# Talking a Minibinder Through Its Interface with a Lipocalin-like Domain

Our target was a lipocalin-like domain-containing protein from the fungus *Rachicladosporium*, and the binder was a 77-residue minibinder.

Target sequence: MAVPLTTNAQNFSGTYTMNKTLGDSSDEMLKMQNIGWIVRKVIANSAVTTTLKQYTDDKGLQKIDLEQLSTGGMKTDEERFLDWEWRDTTDKVWGKVKGRARLIKVDTITDPYLKEGWSQDCLEGEVLENEIESLTEGWKVLQIWGFAEVDGKRRQVRRVRCNKDKKELKIRLVYDWQA

Starting binder sequence: NYAELMKEIKKLIKIYADQITDEENYRNFLSEAKAATKEFEKKFKKASDGGDEDEMEAVVLSFIKKVVALFYKYFRR

Predicted complex (target, then binder):
Amino acid sequence: MAVPLTTNAQNFSGTYTMNKTLGDSSDEMLKMQNIGWIVRKVIANSAVTTTLKQYTDDKGLQKIDLEQLSTGGMKTDEERFLDWEWRDTTDKVWGKVKGRARLIKVDTITDPYLKEGWSQDCLEGEVLENEIESLTEGWKVLQIWGFAEVDGKRRQVRRVRCNKDKKELKIRLVYDWQA
Amino acid sequence: NYAELMKEIKKLIKIYADQITDEENYRNFLSEAKAATKEFEKKFKKASDGGDEDEMEAVVLSFIKKVVALFYKYFRR
């Protein structure tokens, strides 16, 4: 289903299913991130549902809680703080990483790939910027989350850049609205 | 290559086992996962010795499906 017009960067809340037909494969990026062949096969053969809950806490800090479920038996629960402060964590798949997130205007984005393709509401409003660095494997990821028309429907889109050493990969992920 | 594959399989099994909170189900999952791993090793070696990359991938995918099924058998029990 199409993402409702009432859903935007100020309220990502909802349940989404990854669209692997319209989205790019993540396999080469996962390989760059030193994810092994077995785990990559699990990811490639799994249906993924993600539930986002965006809210402001008691201290005025905007947050997004993420629950990701896959048919491959991998459940991820993450807390995203939209304050652009680094926080360390250990992920079962990616290991030790640090991450930070914020809402930004599209016109502040410098990478043409990450800047392009957003719907008018994103261009007039904001998008989510998420930066992740491996503390052990040498890769860095910058993700932009927003909304775009893809194959005739408004969908959640994530444009992702991963850098490691002199190598760079850029992919677009697509998520369909469930509820 | 083989050593890295086995390391990855152990990592996958640990990812699943860590999500099973019931102690008896945890032990039963590990027991069956160990048995499934031994069967995988046998089939993978046969496919690898034959140089059949398609069969090697099929054996891996079949193993993954088996381990995922074992996870769901014990996760919700």

Every structure, gain and loss in this talk was computed, and nothing was measured at the bench.

## Helix 1 and helix 3 around target Ile38

The first variant carried Glu8Leu + Tyr16Asn, and its predicted affinity decreased by a large margin. Both positions lie on the binder's helix 1. In the starting design, Glu8 hydrogen-bonded to the backbone of target Trp37 and Ile38, while Tyr16 did the same at target Gly72 and packed against Gly72 and Gly73. The model could not place the new side chains with confidence. Leucine's side chain cannot hydrogen-bond, and asparagine lacks tyrosine's ring, so either loss may have hurt. The starting design remained the current lead.

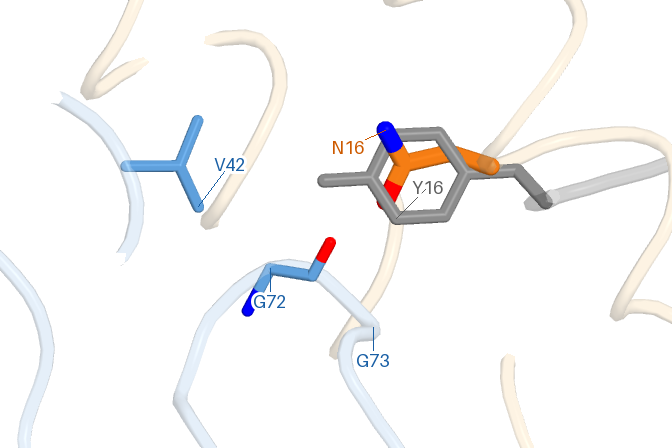
Close-up of Tyr16Asn, with the old side chain in gray, the new one in orange and target residues Val42, Gly72 and Gly73 in blue. Here and below, any dashes link polar atoms that lie close in one sampled model; the text goes by what most predictions agree on, which may be fewer bonds.

Next came Leu61Phe + Ile64Pro, which ranked worse than the current lead. These positions sit on helix 3, where Leu61 had packed on target Lys41, and Ile64 on target Ile38, Lys41 and Val42. Again the modelled complex was too uncertain for new contacts to be read. Proline disrupts helices, which makes Ile64Pro a likely contributor, but the pair was never split. The lead did not change.

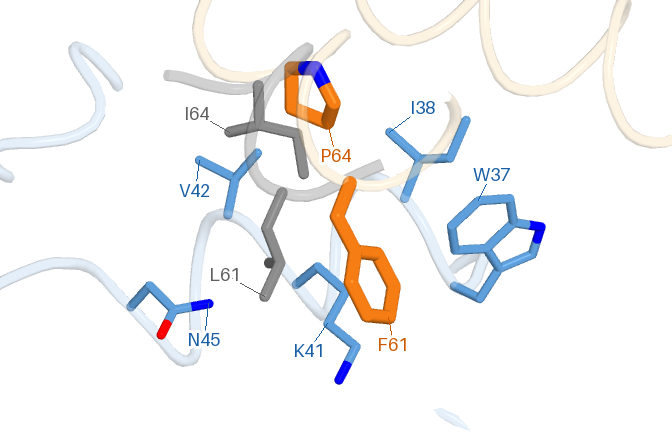
Close-up of Ile64Pro and Leu61Phe, with target residues Trp37, Ile38, Lys41, Val42 and Asn45.

Glu8His + Leu61Phe was the third variant, and it came out behind in the prediction. This time the contacts could be read. His8 still packed on target Gly36 and Ile38, but the hydrogen bonds to the backbone of Trp37 and Ile38 were gone. Phe61 held no steady contact with the target. Elsewhere, binder Glu57 lost its salt bridge with target Lys41 and Ile64 let go of Val42, while Ile15 picked up Val39. The lost polar contacts probably outweighed that one gain. The starting design stayed in front.

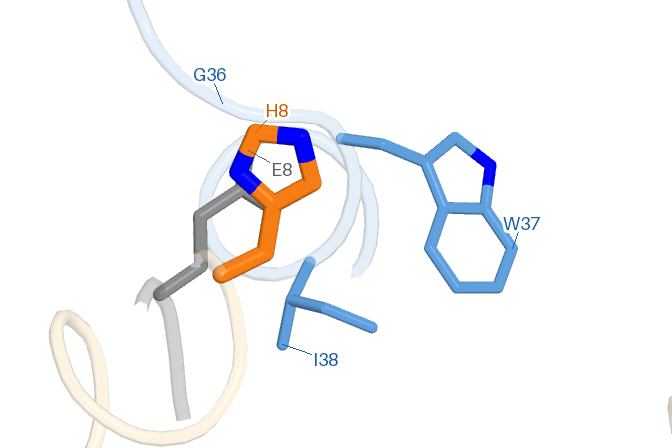
Close-up of Glu8His, with target residues Gly36, Trp37 and Ile38.

The fourth variant, Gln19Leu + Ile64Leu, was far less likely to bind, by the model. Gln19, further along helix 1, had hydrogen-bonded to the backbone of target Gly73; Ile64 had its packing on Ile38, Lys41 and Val42. No trustworthy arrangement came back for either replacement. Leucine at 19 gives up the polar group that made the hydrogen bond. Leucine at 64 is as greasy as isoleucine and differs only in shape, so its share of the damage is hard to judge. The lead stood.

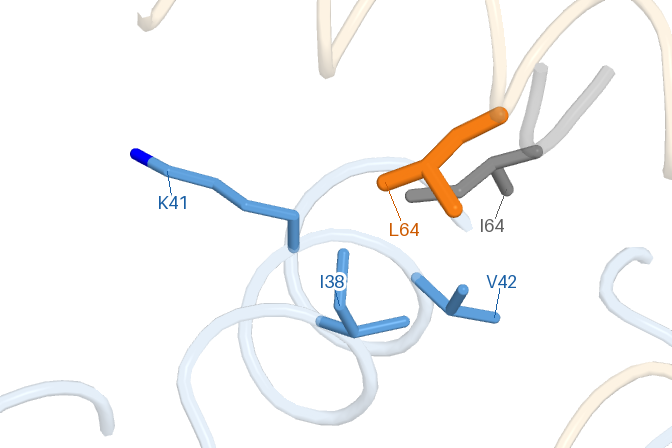
Close-up of Ile64Leu, with target residues Ile38, Lys41 and Val42.

## Target Trp37 and Lys41, facing helix 3

Val60Tyr + Phe71Ala followed, and it ranked far worse. In the lead, Val60 packed on target Trp37, and Phe71, later on the same helix, packed on target Gly73. The prediction gave no dependable contacts for the new pair. One mutation added bulk where a small side chain had fitted, and the other removed an aromatic ring; either could plausibly have caused the drop. Nothing was carried forward.

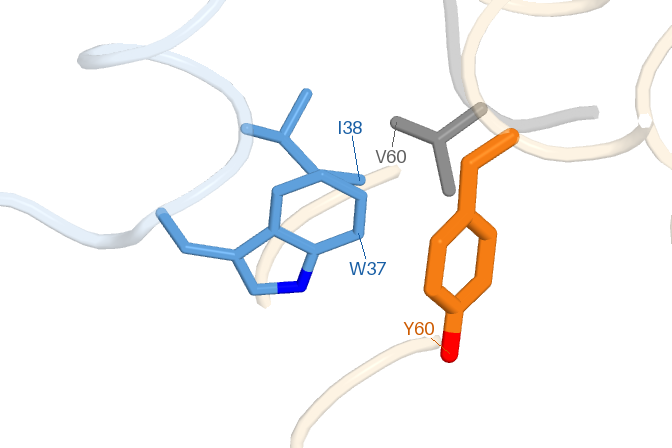
Close-up of Val60Tyr, with target residues Trp37 and Ile38.

With Gln19Leu + Glu57Asp, predicted affinity decreased. Leu19 was left with only marginal contact to target Gly73 and Lys92, in place of Gln19's hydrogen bond. Asp57 lost the salt bridge that Glu57 had made with target Lys41 and only grazed Trp37. Aspartate has the same charge as glutamate but a shorter side chain, so it may not have reached the lysine. The starting design was still the current lead.

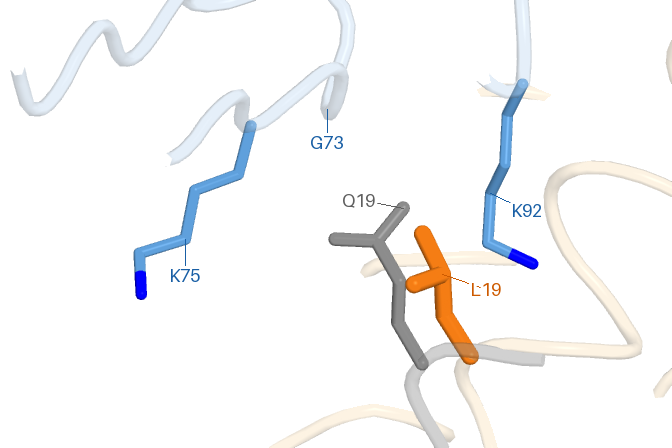
Close-up of Gln19Leu, with target residues Gly73, Lys75 and Lys92.

## The glycine-rich stretch, target Ser70 to Lys75

The next variant, Leu61Met + Tyr72Phe, came out ahead in the prediction and became the current lead. Met61 packed on target Lys41 just as Leu61 had. Phe72, near the end of helix 3, lost Tyr72's hydrogen bond to the backbone of target Ser70, yet it kept its packing on Gly73 and added Thr71. Gln19 also gained a hydrogen bond to the backbone of Lys75, while Ile64 lost Val42. Phenylalanine keeps the ring without the hydroxyl, which suggests that the ring mattered more here, though Leu61Met may have contributed too.

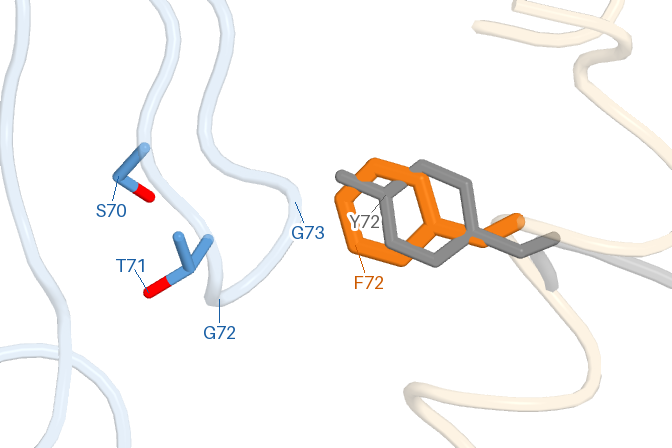
Close-up of Tyr72Phe, with target residues Ser70, Thr71, Gly72 and Gly73.

On that new lead, Leu5Glu + Phe72Val ranked far worse. Leu5, near the start of helix 1, had packed on target Trp37 and Ile38, and Phe72 on Thr71 and Gly73. The model lost confidence in how the two proteins met. Glutamate puts a negative charge where a greasy side chain had rested on two hydrophobic residues, a poor exchange on general grounds. Valine also removed the ring at 72, so the blame is shared. The lead held.

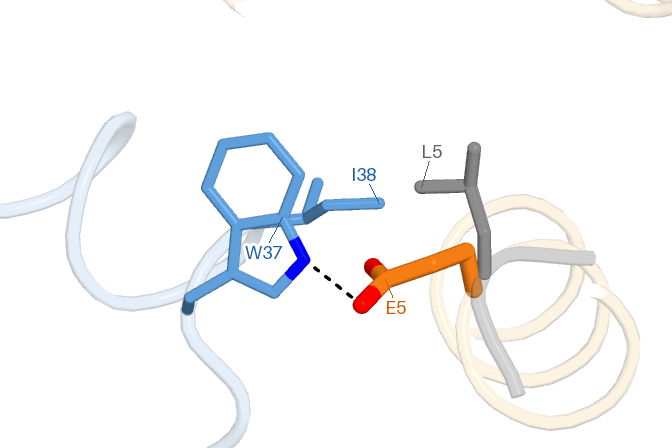
Close-up of Leu5Glu, with target residues Trp37 and Ile38.

Tyr16Arg + Glu57Pro came next, with a large decrease in predicted affinity. Tyr16 had been packing on target Gly72 and Gly73 and hydrogen-bonding to the backbone of Gly72; Glu57 had its salt bridge with Lys41. No reliable contacts were modelled for the replacements. Proline removes the negative charge and strains the helix, and arginine swaps a ring for a flexible, charged chain. The two effects cannot be told apart, and the lead was unchanged.

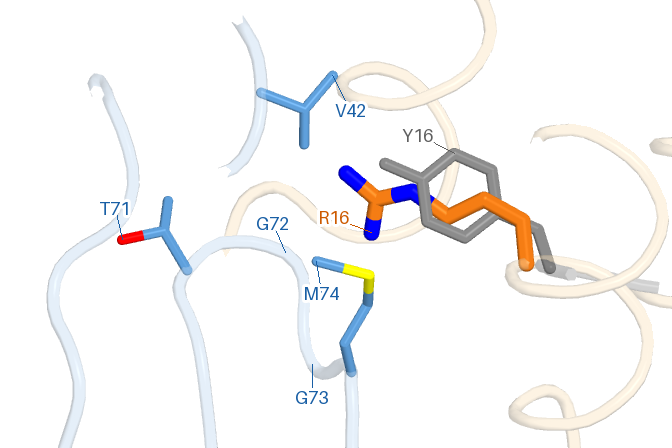
Close-up of Tyr16Arg, with target residues Val42, Thr71, Gly72, Gly73 and Met74.

Met61Tyr + Phe72Gln was another variant far less likely to bind, by the model. Tyr61 gave up the packing on target Lys41 for a faint contact with Asn45. Gln72 made a hydrogen bond to the backbone of Thr71 but lost the packing on Thr71 and Gly73, and Glu57's salt bridge with Lys41 disappeared as well. One new hydrogen bond apparently did not repay the lost packing and charge pairing. The lead stayed put.

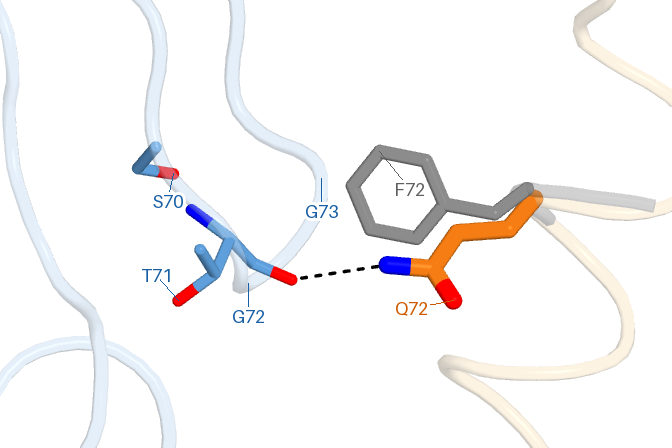
Close-up of Phe72Gln, with target residues Ser70, Thr71, Gly72 and Gly73.

Gln19Leu + Val68Ser also fell far behind the current lead in the prediction. By now Gln19 was hydrogen-bonding to the backbone of both target Gly73 and Lys75; Leu19 replaced this with packing on Lys75 and Lys92. On helix 3, Ser68 kept Val68's packing on Gly72 and added a hydrogen bond to its backbone. Met61 gained Asn45, and Ile64 gained Val42. Losing Gln19's hydrogen bonds may have hurt, but the contacts do not account for so large a fall. The lead was kept.

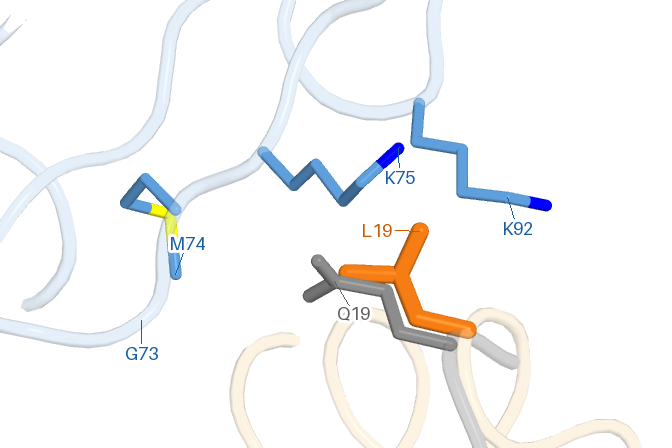
Close-up of Gln19Leu, with target residues Gly73, Met74, Lys75 and Lys92.

## From target Lys92 and Val93 back to Val39

Ile15Tyr + Phe72Met ranked worse. Ile15, on helix 1, had made only light contact with target Val39, Met74, Lys92 and Val93. Tyr15 did more, packing on Met74 and Lys92 and hydrogen-bonding to the backbone of Lys75. Met72, however, held Thr71 and Gly73 only weakly. Leu12 lost Ile38 and Val42, and Gln19 lost its bond to Lys75, although Glu8 gained one to the backbone of Val39 and Ile64 regained Val42. Perhaps the larger side chain at 15 cost its neighbors their contacts. The lead did not move.

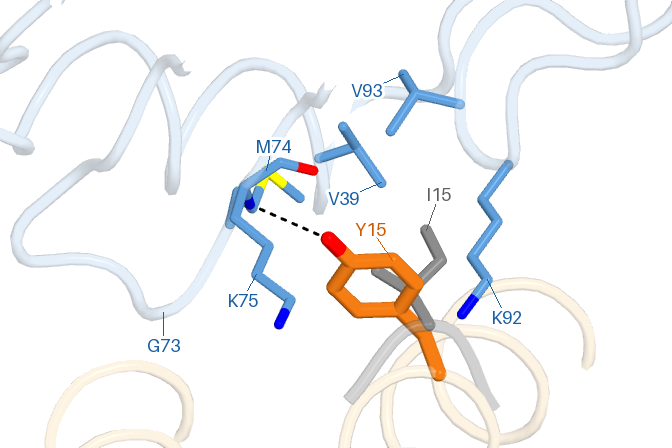
Close-up of Ile15Tyr, with target residues Val39, Gly73, Met74, Lys75, Lys92 and Val93.

Glu8Asp + Phe44Ile had its predicted affinity increase, and it took over as the current lead. Asp8 kept the hydrogen bonds to the backbone of target Trp37 and Ile38 and added one to Val39, while still packing on Gly36 and Ile38. Position 44, on helix 2, had no steady target contact before or after. Lys11 gained packing on Val93 and a hydrogen bond to its backbone, and Ile64 gained Val42. An acid at 8 still suited this backbone stretch, but the role of Phe44Ile is unknown.

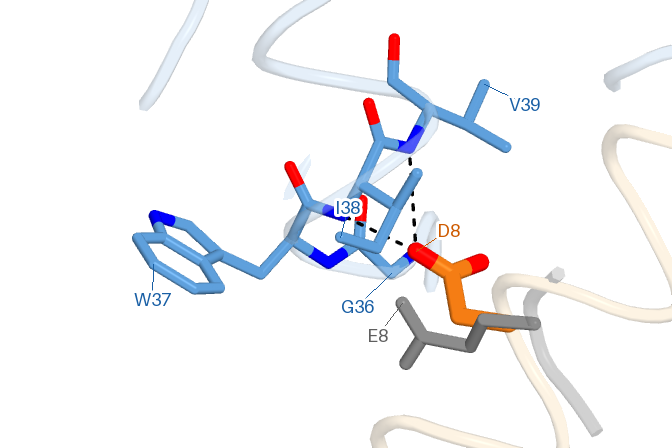
Close-up of Glu8Asp, with target residues Gly36, Trp37, Ile38 and Val39.

Measured against that lead, Ile15Trp + Ile64Gln was far behind in the prediction. Trp15 packed on the same target residues as Ile15, Met74 and Lys92. Gln64 kept Lys41 and Val42 but lost Ile38, which binder Phe63 picked up instead. Asp8 lost its bond to Val39, and Lys11 lost Val93 entirely. A polar side chain at 64 is a poorer match for hydrophobic Ile38, which may explain part of the result. The lead survived.

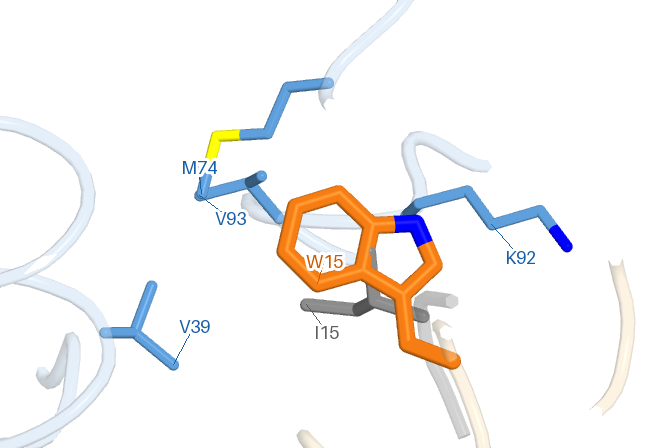
Close-up of Ile15Trp, with target residues Val39, Met74, Lys92 and Val93.

## Target Trp37 and Ile38 again

Leu5Ile + Val60Ala ranked better and became the current lead. Ile5 packed on target Trp37 and Ile38, as Leu5 had, and Ala60 stayed on Trp37 despite being smaller. The one listed change elsewhere was a loss: Leu12 no longer packed on Ile38. The contacts therefore do not explain the gain. They show only that both positions tolerated these modest hydrophobic swaps.

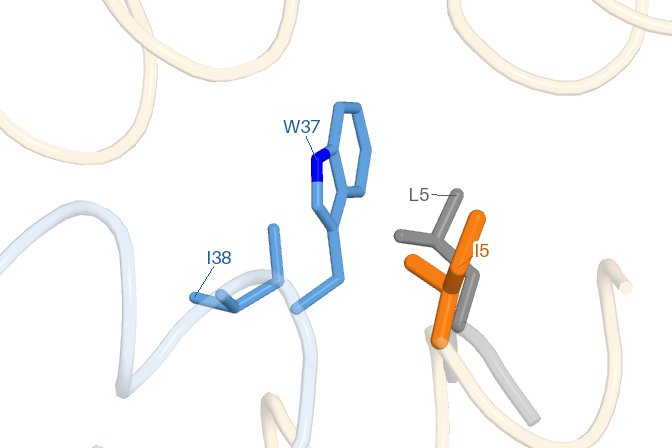
Close-up of Leu5Ile, with target residues Trp37 and Ile38.

That last variant was the best overall, with a large predicted gain over the starting design. It carried Leu5Ile, Glu8Asp, Phe44Ile, Val60Ala, Leu61Met and Tyr72Phe.

Final binder sequence: NYAEIMKDIKKLIKIYADQITDEENYRNFLSEAKAATKEFEKKIKKASDGGDEDEMEAVAMSFIKKVVALFFKYFRR

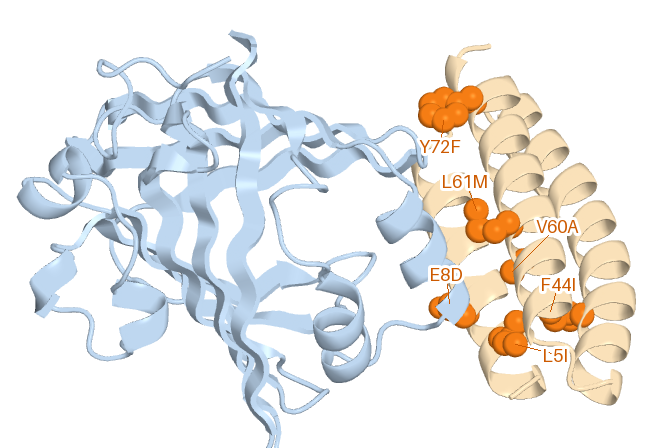
The whole final complex, with the target in pale blue, the binder in pale orange and the side chains that differ from the start as orange spheres.

## What this target wants from a binder

Mutations always came in pairs, so most of these lessons are shared between two positions. Against target Trp37 and Ile38, the predictions favor a greasy, uncharged residue at 5, a small one at 60 and isoleucine at 64. At 8 they favor an acid, best as aspartate in the final setting, to hydrogen-bond to the backbone from Trp37 to Val39; leucine and histidine both fell behind.

For target Lys41, they favor glutamate at 57 and a flexible, greasy methionine at 61, where variants with an aromatic residue lost ground. Along the glycine-rich stretch, they favor tyrosine at 16, valine at 68, and phenylalanine at 71 and 72. Glutamine at 19 has the firmest support: leucine there lost with three different partners. Isoleucine at 15 served better than variants with tyrosine or tryptophan.

What to avoid, then, is proline within helix 3, a charge at 5, and any trade of established packing or backbone hydrogen bonds for a single new contact.